# Shaping a nanobody against a lipoyl-binding domain

The target is a lipoyl-binding domain-containing protein from a Bacillota bacterium. The site combines an early strand, the loop leading into it, and later segments folded alongside.

Target sequence: MKIKPRFVELKVPLLTGDETLMTVGEWLVTVGDPVEIDQDLVELIFDDETFRLPSPLDGVLVAIETETGLMVEPGQVLAILEMY

Starting nanobody, numbered sequentially along its chain: QVQLQESGGGLVQAGGSLRLSCAASGSTFSIRAMGWYRQAPGKEREFVAGILGKTITAYADSVKGRFTISRDNAKNTVYLQMNSLKPEDTAVYYCAVNTESLLGLGIDEEEDYDYWGQGTQVTVSS

Backbone model:
Amino acid sequence: MKIKPRFVELKVPLLTGDETLMTVGEWLVTVGDPVEIDQDLVELIFDDETFRLPSPLDGVLVAIETETGLMVEPGQVLAILEMY
Amino acid sequence: QVQLQESGGGLVQAGGSLRLSCAASGSTFSIRAMGWYRQAPGKEREFVAGILGKTITAYADSVKGRFTISRDNAKNTVYLQMNSLKPEDTAVYYCAVNTESLLGLGIDEEEDYDYWGQGTQVTVSS
Repeated sequence: MKIKPRFVELKVPLLTGDETLMTVGEWLVTVGDPVEIDQDLVELIFDDETFRLPSPLDGVLVAIETETGLMVEPGQVLAILEMY
Repeated sequence: QVQLQESGGGLVQAGGSLRLSCAASGSTFSIRAMGWYRQAPGKEREFVAGILGKTITAYADSVKGRFTISRDNAKNTVYLQMNSLKPEDTAVYYCAVNTESLLGLGIDEEEDYDYWGQGTQVTVSS
């Protein structure tokens, strides 16, 4: 039996109900790292506040789609995770 | 709603190369995975290559090392560079995309692709 990998996109959340731009701050993990559900993966900067976005699953970070310093909007893909 | 238009097919001698393109239009911001399938006469449609994001790719064993998939997100276009072509690569090539929000998606799972192009004929002669 072949087990094919399944992927989930980590996306910028809608924090306030407004279409507000955020900036990607520090990535707290590196491509290839195992991740656990609720583990903080990346910081998002909104006004003067920093928010940490947690992993929705146990798996592996397989790609960073949006690098530190870039402006992003809700729904934009930040990373791709491979599910265990 | 997404519309897909393939181009770049044609007749080529064995050992030659072709580059297929597929341009997406419509609600393109929702596109997740993009891929290529092919169907030869009398055969079932088969996966050729797929791409998720910028770098996550999968290939059928029969094309690995000869074909390269890539995408240009600014143009919502996926490409298939086909090198070292063989007569058995003769088929209609279809572009497909996944736009559905699913709990996890596979790049090479046909049922995950919800929009399909009309196909472009590739014919490889001896």

All structures and binding effects here come from computation rather than measurement.

Initially, the binder's CDR1 meets target E9, CDR2 covers F7, V62, A63, E65 and I80, and CDR3 runs along K4, R6 and F7. Substitutions are always in the binder, and each step is compared with the baseline, the best design so far.

## G to T at position 106

Would threonine here in CDR3 make a stronger or a weaker candidate?

Result: Neither; predicted binding is equivalent, and the baseline stands. Glycine only grazes target P5 and R6, whereas threonine rests against R6. Binder E109 gains packing on target K4, but binder D112 loses its salt bridge to R6, so the changes may cancel.

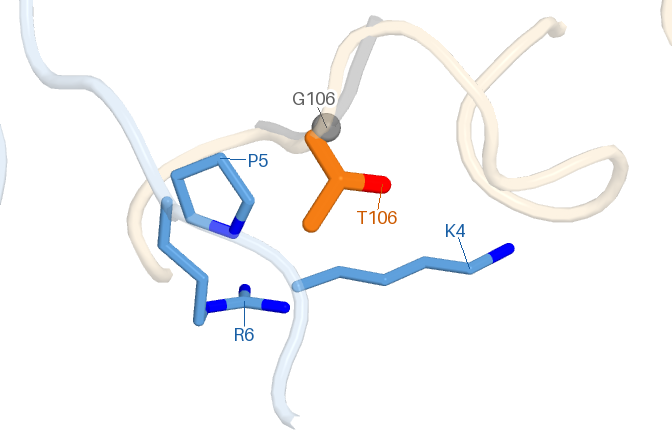
G to T at position 106 beside target K4, P5 and R6, with the old side chain gray, the new one orange and target residues blue. Each close-up shows one of several predicted models, with close polar atoms joined by dashes; the discussion ignores those that don't recur across predictions.

## L to S at position 105

Is serine at this CDR3 position predicted to strengthen or weaken binding?

Result: It is predicted to weaken it greatly, so leucine stays. L105 forms a backbone-to-backbone hydrogen bond with target F7, while the variant has no reliable pose. Serine has the same backbone atoms, suggesting that the side chain matters too.

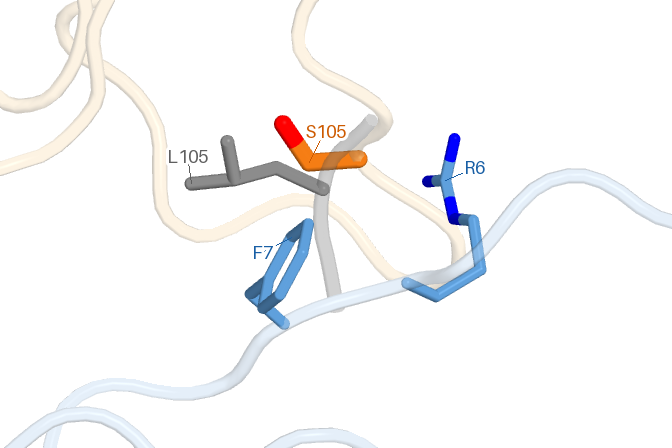
L to S at position 105, laid onto the baseline's pose beside target R6 and F7.

## L to W at position 105

What is tryptophan in the same place likely to do to binding?

Result: Likely diminish it sharply, and it is dropped. The model cannot place this variant with confidence, so the bond to target F7 cannot be assessed. Perhaps the broad, rigid ring does not fit where leucine does.

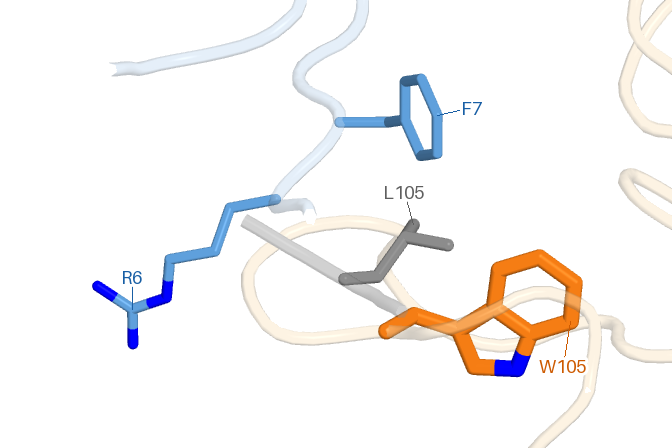
L to W at position 105 beside target R6 and F7.

## R to K at position 32

In what direction, if any, would lysine in CDR1 move predicted binding?

Result: Downward, so arginine remains. R32 packs against target E9 and forms a salt bridge with it; lysine yields no dependable pose. Both are positive, so arginine's reach and forked hydrogen-bonding tip may count beyond charge.

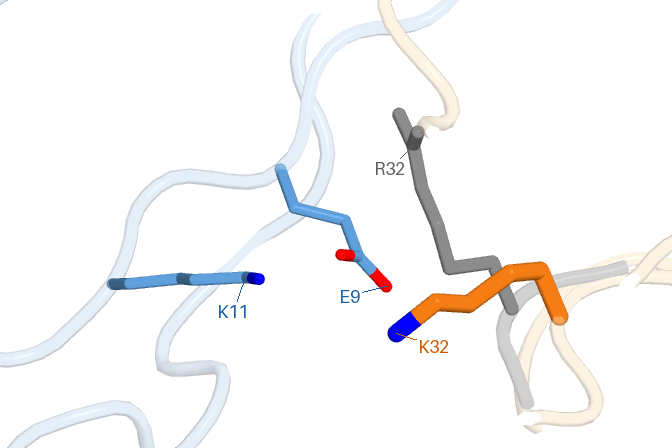
R to K at position 32 beside target E9 and K11.

## I to V at position 56, S to D at position 101

What is the call on this pair: keep, cut or indifferent?

Result: Keep; predicted binding improves, and both enter the baseline. In CDR2, I56 touches target F7, V62, A63 and I80, while the shorter valine retains F7 and I80. Position 101 in CDR3 makes no stable contact before or after. The contacts do not explain the gain, and neither substitution can claim it alone.

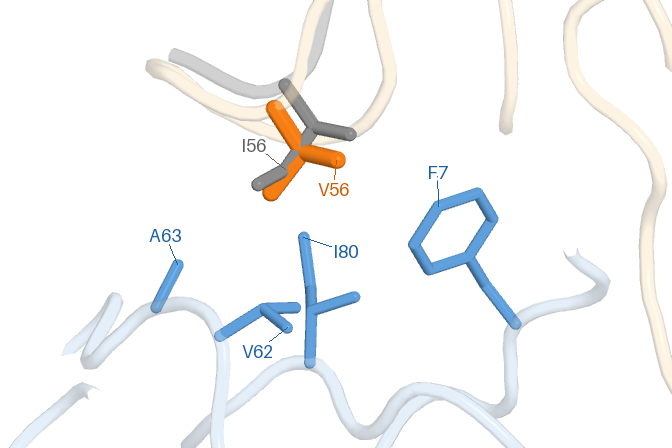
I to V at position 56 beside target F7, V62, A63 and I80.

## L to Y at position 52, D to V at position 108

Does this variant lose predicted affinity?

Result: Yes, a great deal, and the pair is discarded. In the baseline, CDR2's L52 lies against target F7, E9 and I80, and CDR3's D108 against K4. The variant has no trustworthy pose. Tyrosine may crowd the patch, or valine may remove a useful charge near K4; this step cannot separate them.

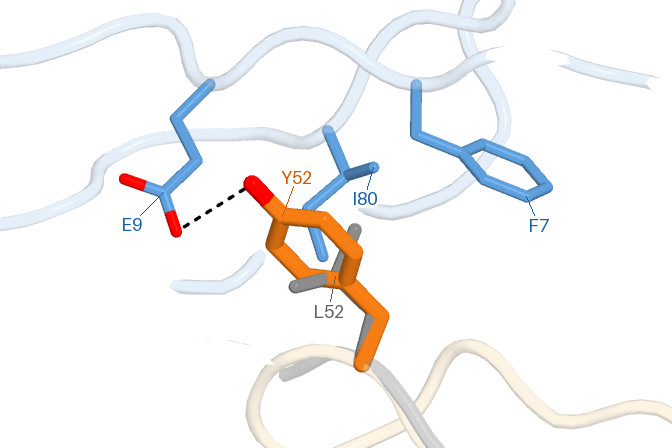
L to Y at position 52 beside target F7, E9 and I80.

## G to I at position 106

Would isoleucine make a stronger or a weaker candidate?

Result: Stronger, the prediction suggests, and it joins the baseline. Where glycine skims target P5 and R6, isoleucine packs against K4 and R6. Binder D108 gains a salt bridge to K4, while D112 loses its bridge to R6. Lysine and arginine have long hydrocarbon stems, which isoleucine probably covers better than the smaller threonine.

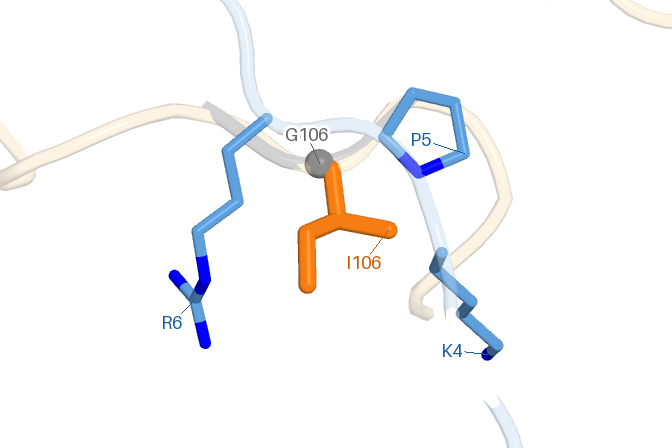
G to I at position 106 beside target K4, P5 and R6.

## K to N at position 54, I to D at position 106

Is this pair predicted to strengthen or weaken binding?

Result: It is predicted to weaken it severely, and neither is kept. In CDR2, N54 still hydrogen-bonds to target E65 but lacks lysine's packing and its bond to E65's backbone. D106 still touches target K4 and R6 and adds a salt bridge to K4, while binder D108 stops packing there. Either substitution could be responsible, but a new salt bridge evidently guarantees nothing.

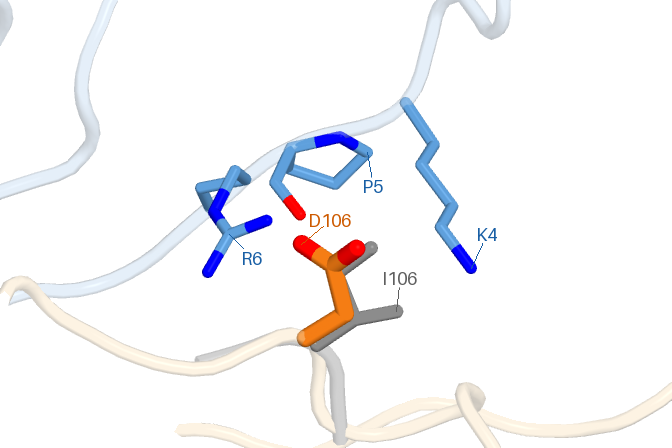
I to D at position 106 beside target K4, P5 and R6.

## G to S at position 53

What is serine here in CDR2 likely to do to binding?

Result: Likely diminish it greatly, so glycine stays. G53 makes only glancing contact with target E65 and I80. Serine hydrogen-bonds to E65, but binder K54 loses its hydrogen bonds to that residue, and L52 loses contact with target E9. The loop may need glycine's small size or backbone freedom.

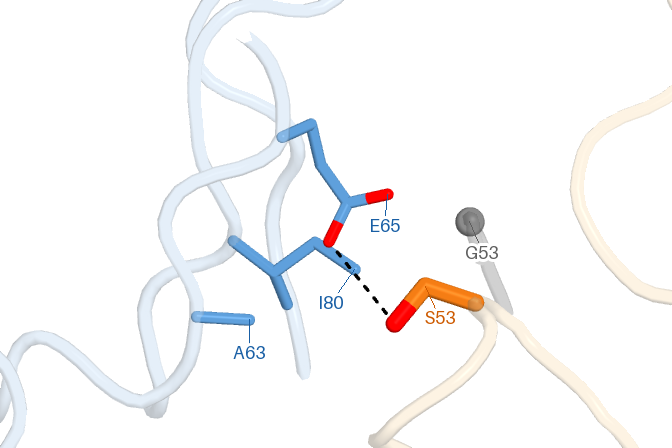
G to S at position 53 beside target A63, E65 and I80.

## L to Q at position 105

Which way, if any, would glutamine move predicted binding?

Result: Downward, and the baseline is unchanged. The backbone bond to target F7 survives, so the contacts do not account for the drop. Taken with serine and tryptophan, this suggests a preference for a medium-sized nonpolar side chain.

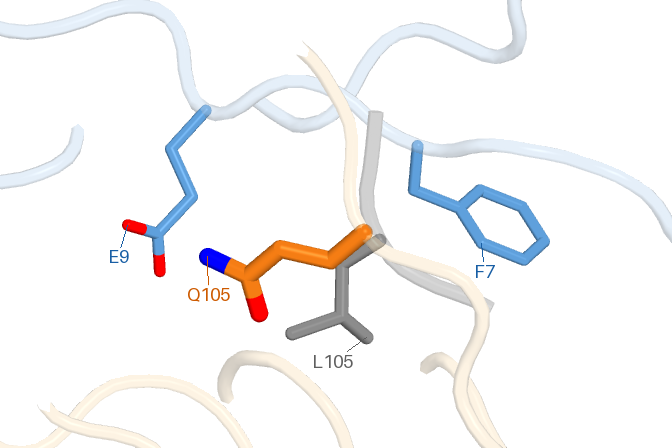
L to Q at position 105 beside target F7 and E9.

## G to I at position 104

Keep, cut or indifferent for isoleucine at this CDR3 position?

Result: Keep; modelled binding improves, giving a new baseline. Glycine's backbone hydrogen bond to target R6 gives way to packing against R6 and M83. Binder L105 takes over from L52 in touching target E9, and binder T55 loses a hydrogen bond to E65. Covering methionine and arginine's stem plausibly outweighs the lost bonds.

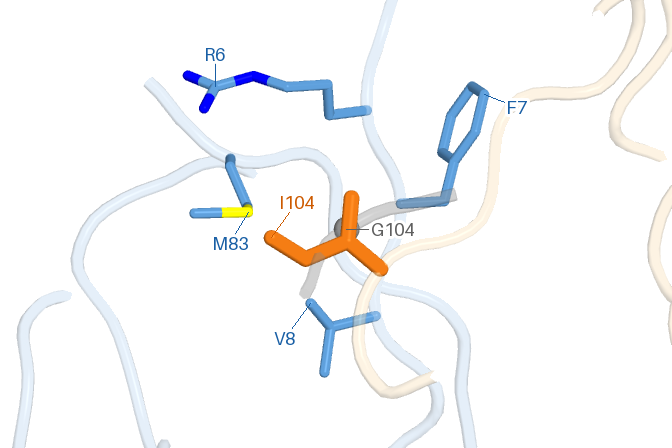
G to I at position 104 beside target R6, F7, V8 and M83.

## N to L at position 98, L to I at position 105

Does this CDR3 variant lose predicted affinity?

Result: No, it gains, and both substitutions carry forward. Position 98 has no lasting target contact in either form. I105 keeps the backbone bond to target F7 and the packing on E9, but no longer packs on F7. Binder D108 loses a backbone hydrogen bond to K4. These contacts leave the gain unexplained.

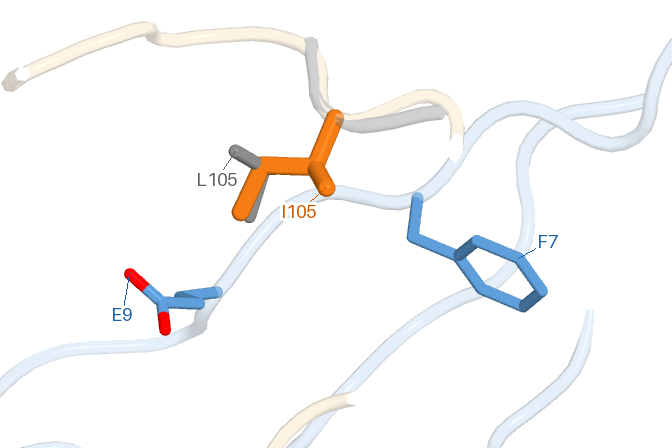
L to I at position 105 beside target F7 and E9.

## K to S at position 54

Would serine make a stronger or a weaker candidate?

Result: Neither; it seems equivalent in the prediction, and lysine stays. Serine gives up lysine's packing on target E65 and its bond to E65's backbone, but still hydrogen-bonds to E65 through both backbone and side chain. A positive charge therefore seems optional here.

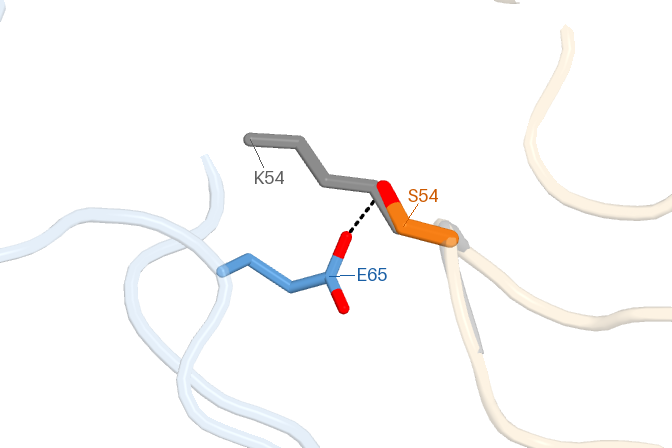
K to S at position 54 beside target E65.

## R to Q at position 32, V to W at position 56

Is this pair predicted to strengthen or weaken binding?

Result: It is predicted to weaken it, so both are dropped. Q32 escapes arginine's proximity to the positive target K11, but trades the E9 salt bridge for a hydrogen bond and packing. W56 touches target F7 and V62 instead of F7 and I80. Binder I107 leaves F7, and D101 approaches the like-charged E9, although T55 and D108 regain hydrogen bonds. Lost charge pairing, added bulk or both may be responsible.

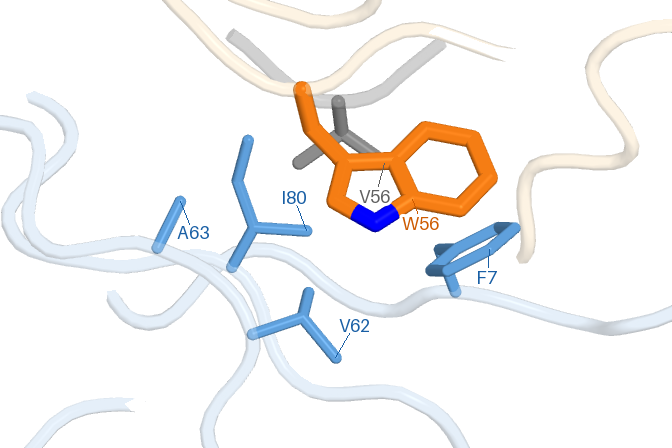
V to W at position 56 beside target F7, V62, A63 and I80.

## I to L at position 105

What is returning to leucine likely to do to binding?

Result: Likely nothing, so isoleucine remains. Leucine restores packing on target F7, and binder D108 regains its backbone bond to K4, while binder D101 loses a salt bridge to K11. Since leucine and isoleucine perform alike, the earlier paired gain probably comes from L98, perhaps through the loop's shape.

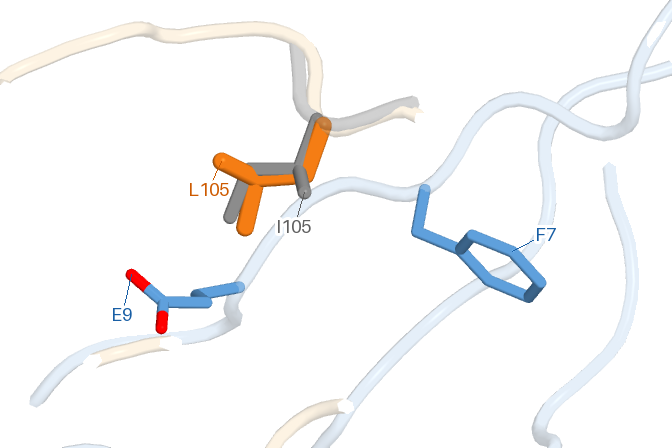
I to L at position 105 beside target F7 and E9.

## L to P at position 52

In what direction, if any, would proline move predicted binding?

Result: Steeply downward, and leucine is retained. Proline touches target F7 but no longer I80. Binder K54 loses its bond to E65's backbone and D108 its salt bridge to K4, while V56 and I105 gain packing. Proline's short ring and constrained backbone may reseat CDR2 unfavorably.

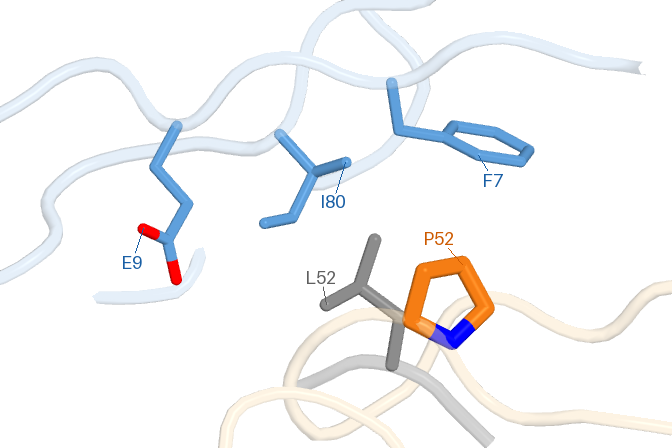
L to P at position 52 beside target F7, E9 and I80.

## What this target wants

The best design carries V56, L98, D101, I104, I105 and I106. It is predicted to bind far better than the start, with a confidently modelled interface.

Final sequence: QVQLQESGGGLVQAGGSLRLSCAASGSTFSIRAMGWYRQAPGKEREFVAGILGKTVTAYADSVKGRFTISRDNAKNTVYLQMNSLKPEDTAVYYCAVLTEDLLIIIIDEEEDYDYWGQGTQVTVSS

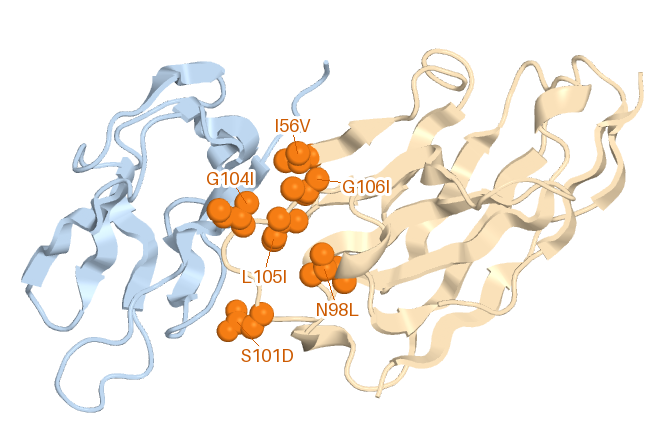
The whole final complex, with the target pale blue, the binder pale orange and side chains that differ from the start as orange spheres.

The predictions favor a nonpolar center. Binder L52 and V56 cover target F7 and I80, with I107 also on F7. Isoleucines at 104 and 106 cover target M83, R6 and K4. Position 105 bonds to F7's backbone and suits leucine or isoleucine. Leucine at 98 appears to help indirectly.

Around that center, the model pairs binder R32 with target E9, D108 and E109 with K4, D101 with K11, and framework D61 with K2, though most of these pairs are not tested individually. Position 54 hydrogen-bonds to target E65 and accepts lysine or serine.

The predictions argue against polar or very bulky residues at 105, proline at 52, serine in place of G53, and lysine in place of R32. Y52 with V108, N54 with D106, and Q32 with W56 are disfavored as pairs, with the blame within each unresolved.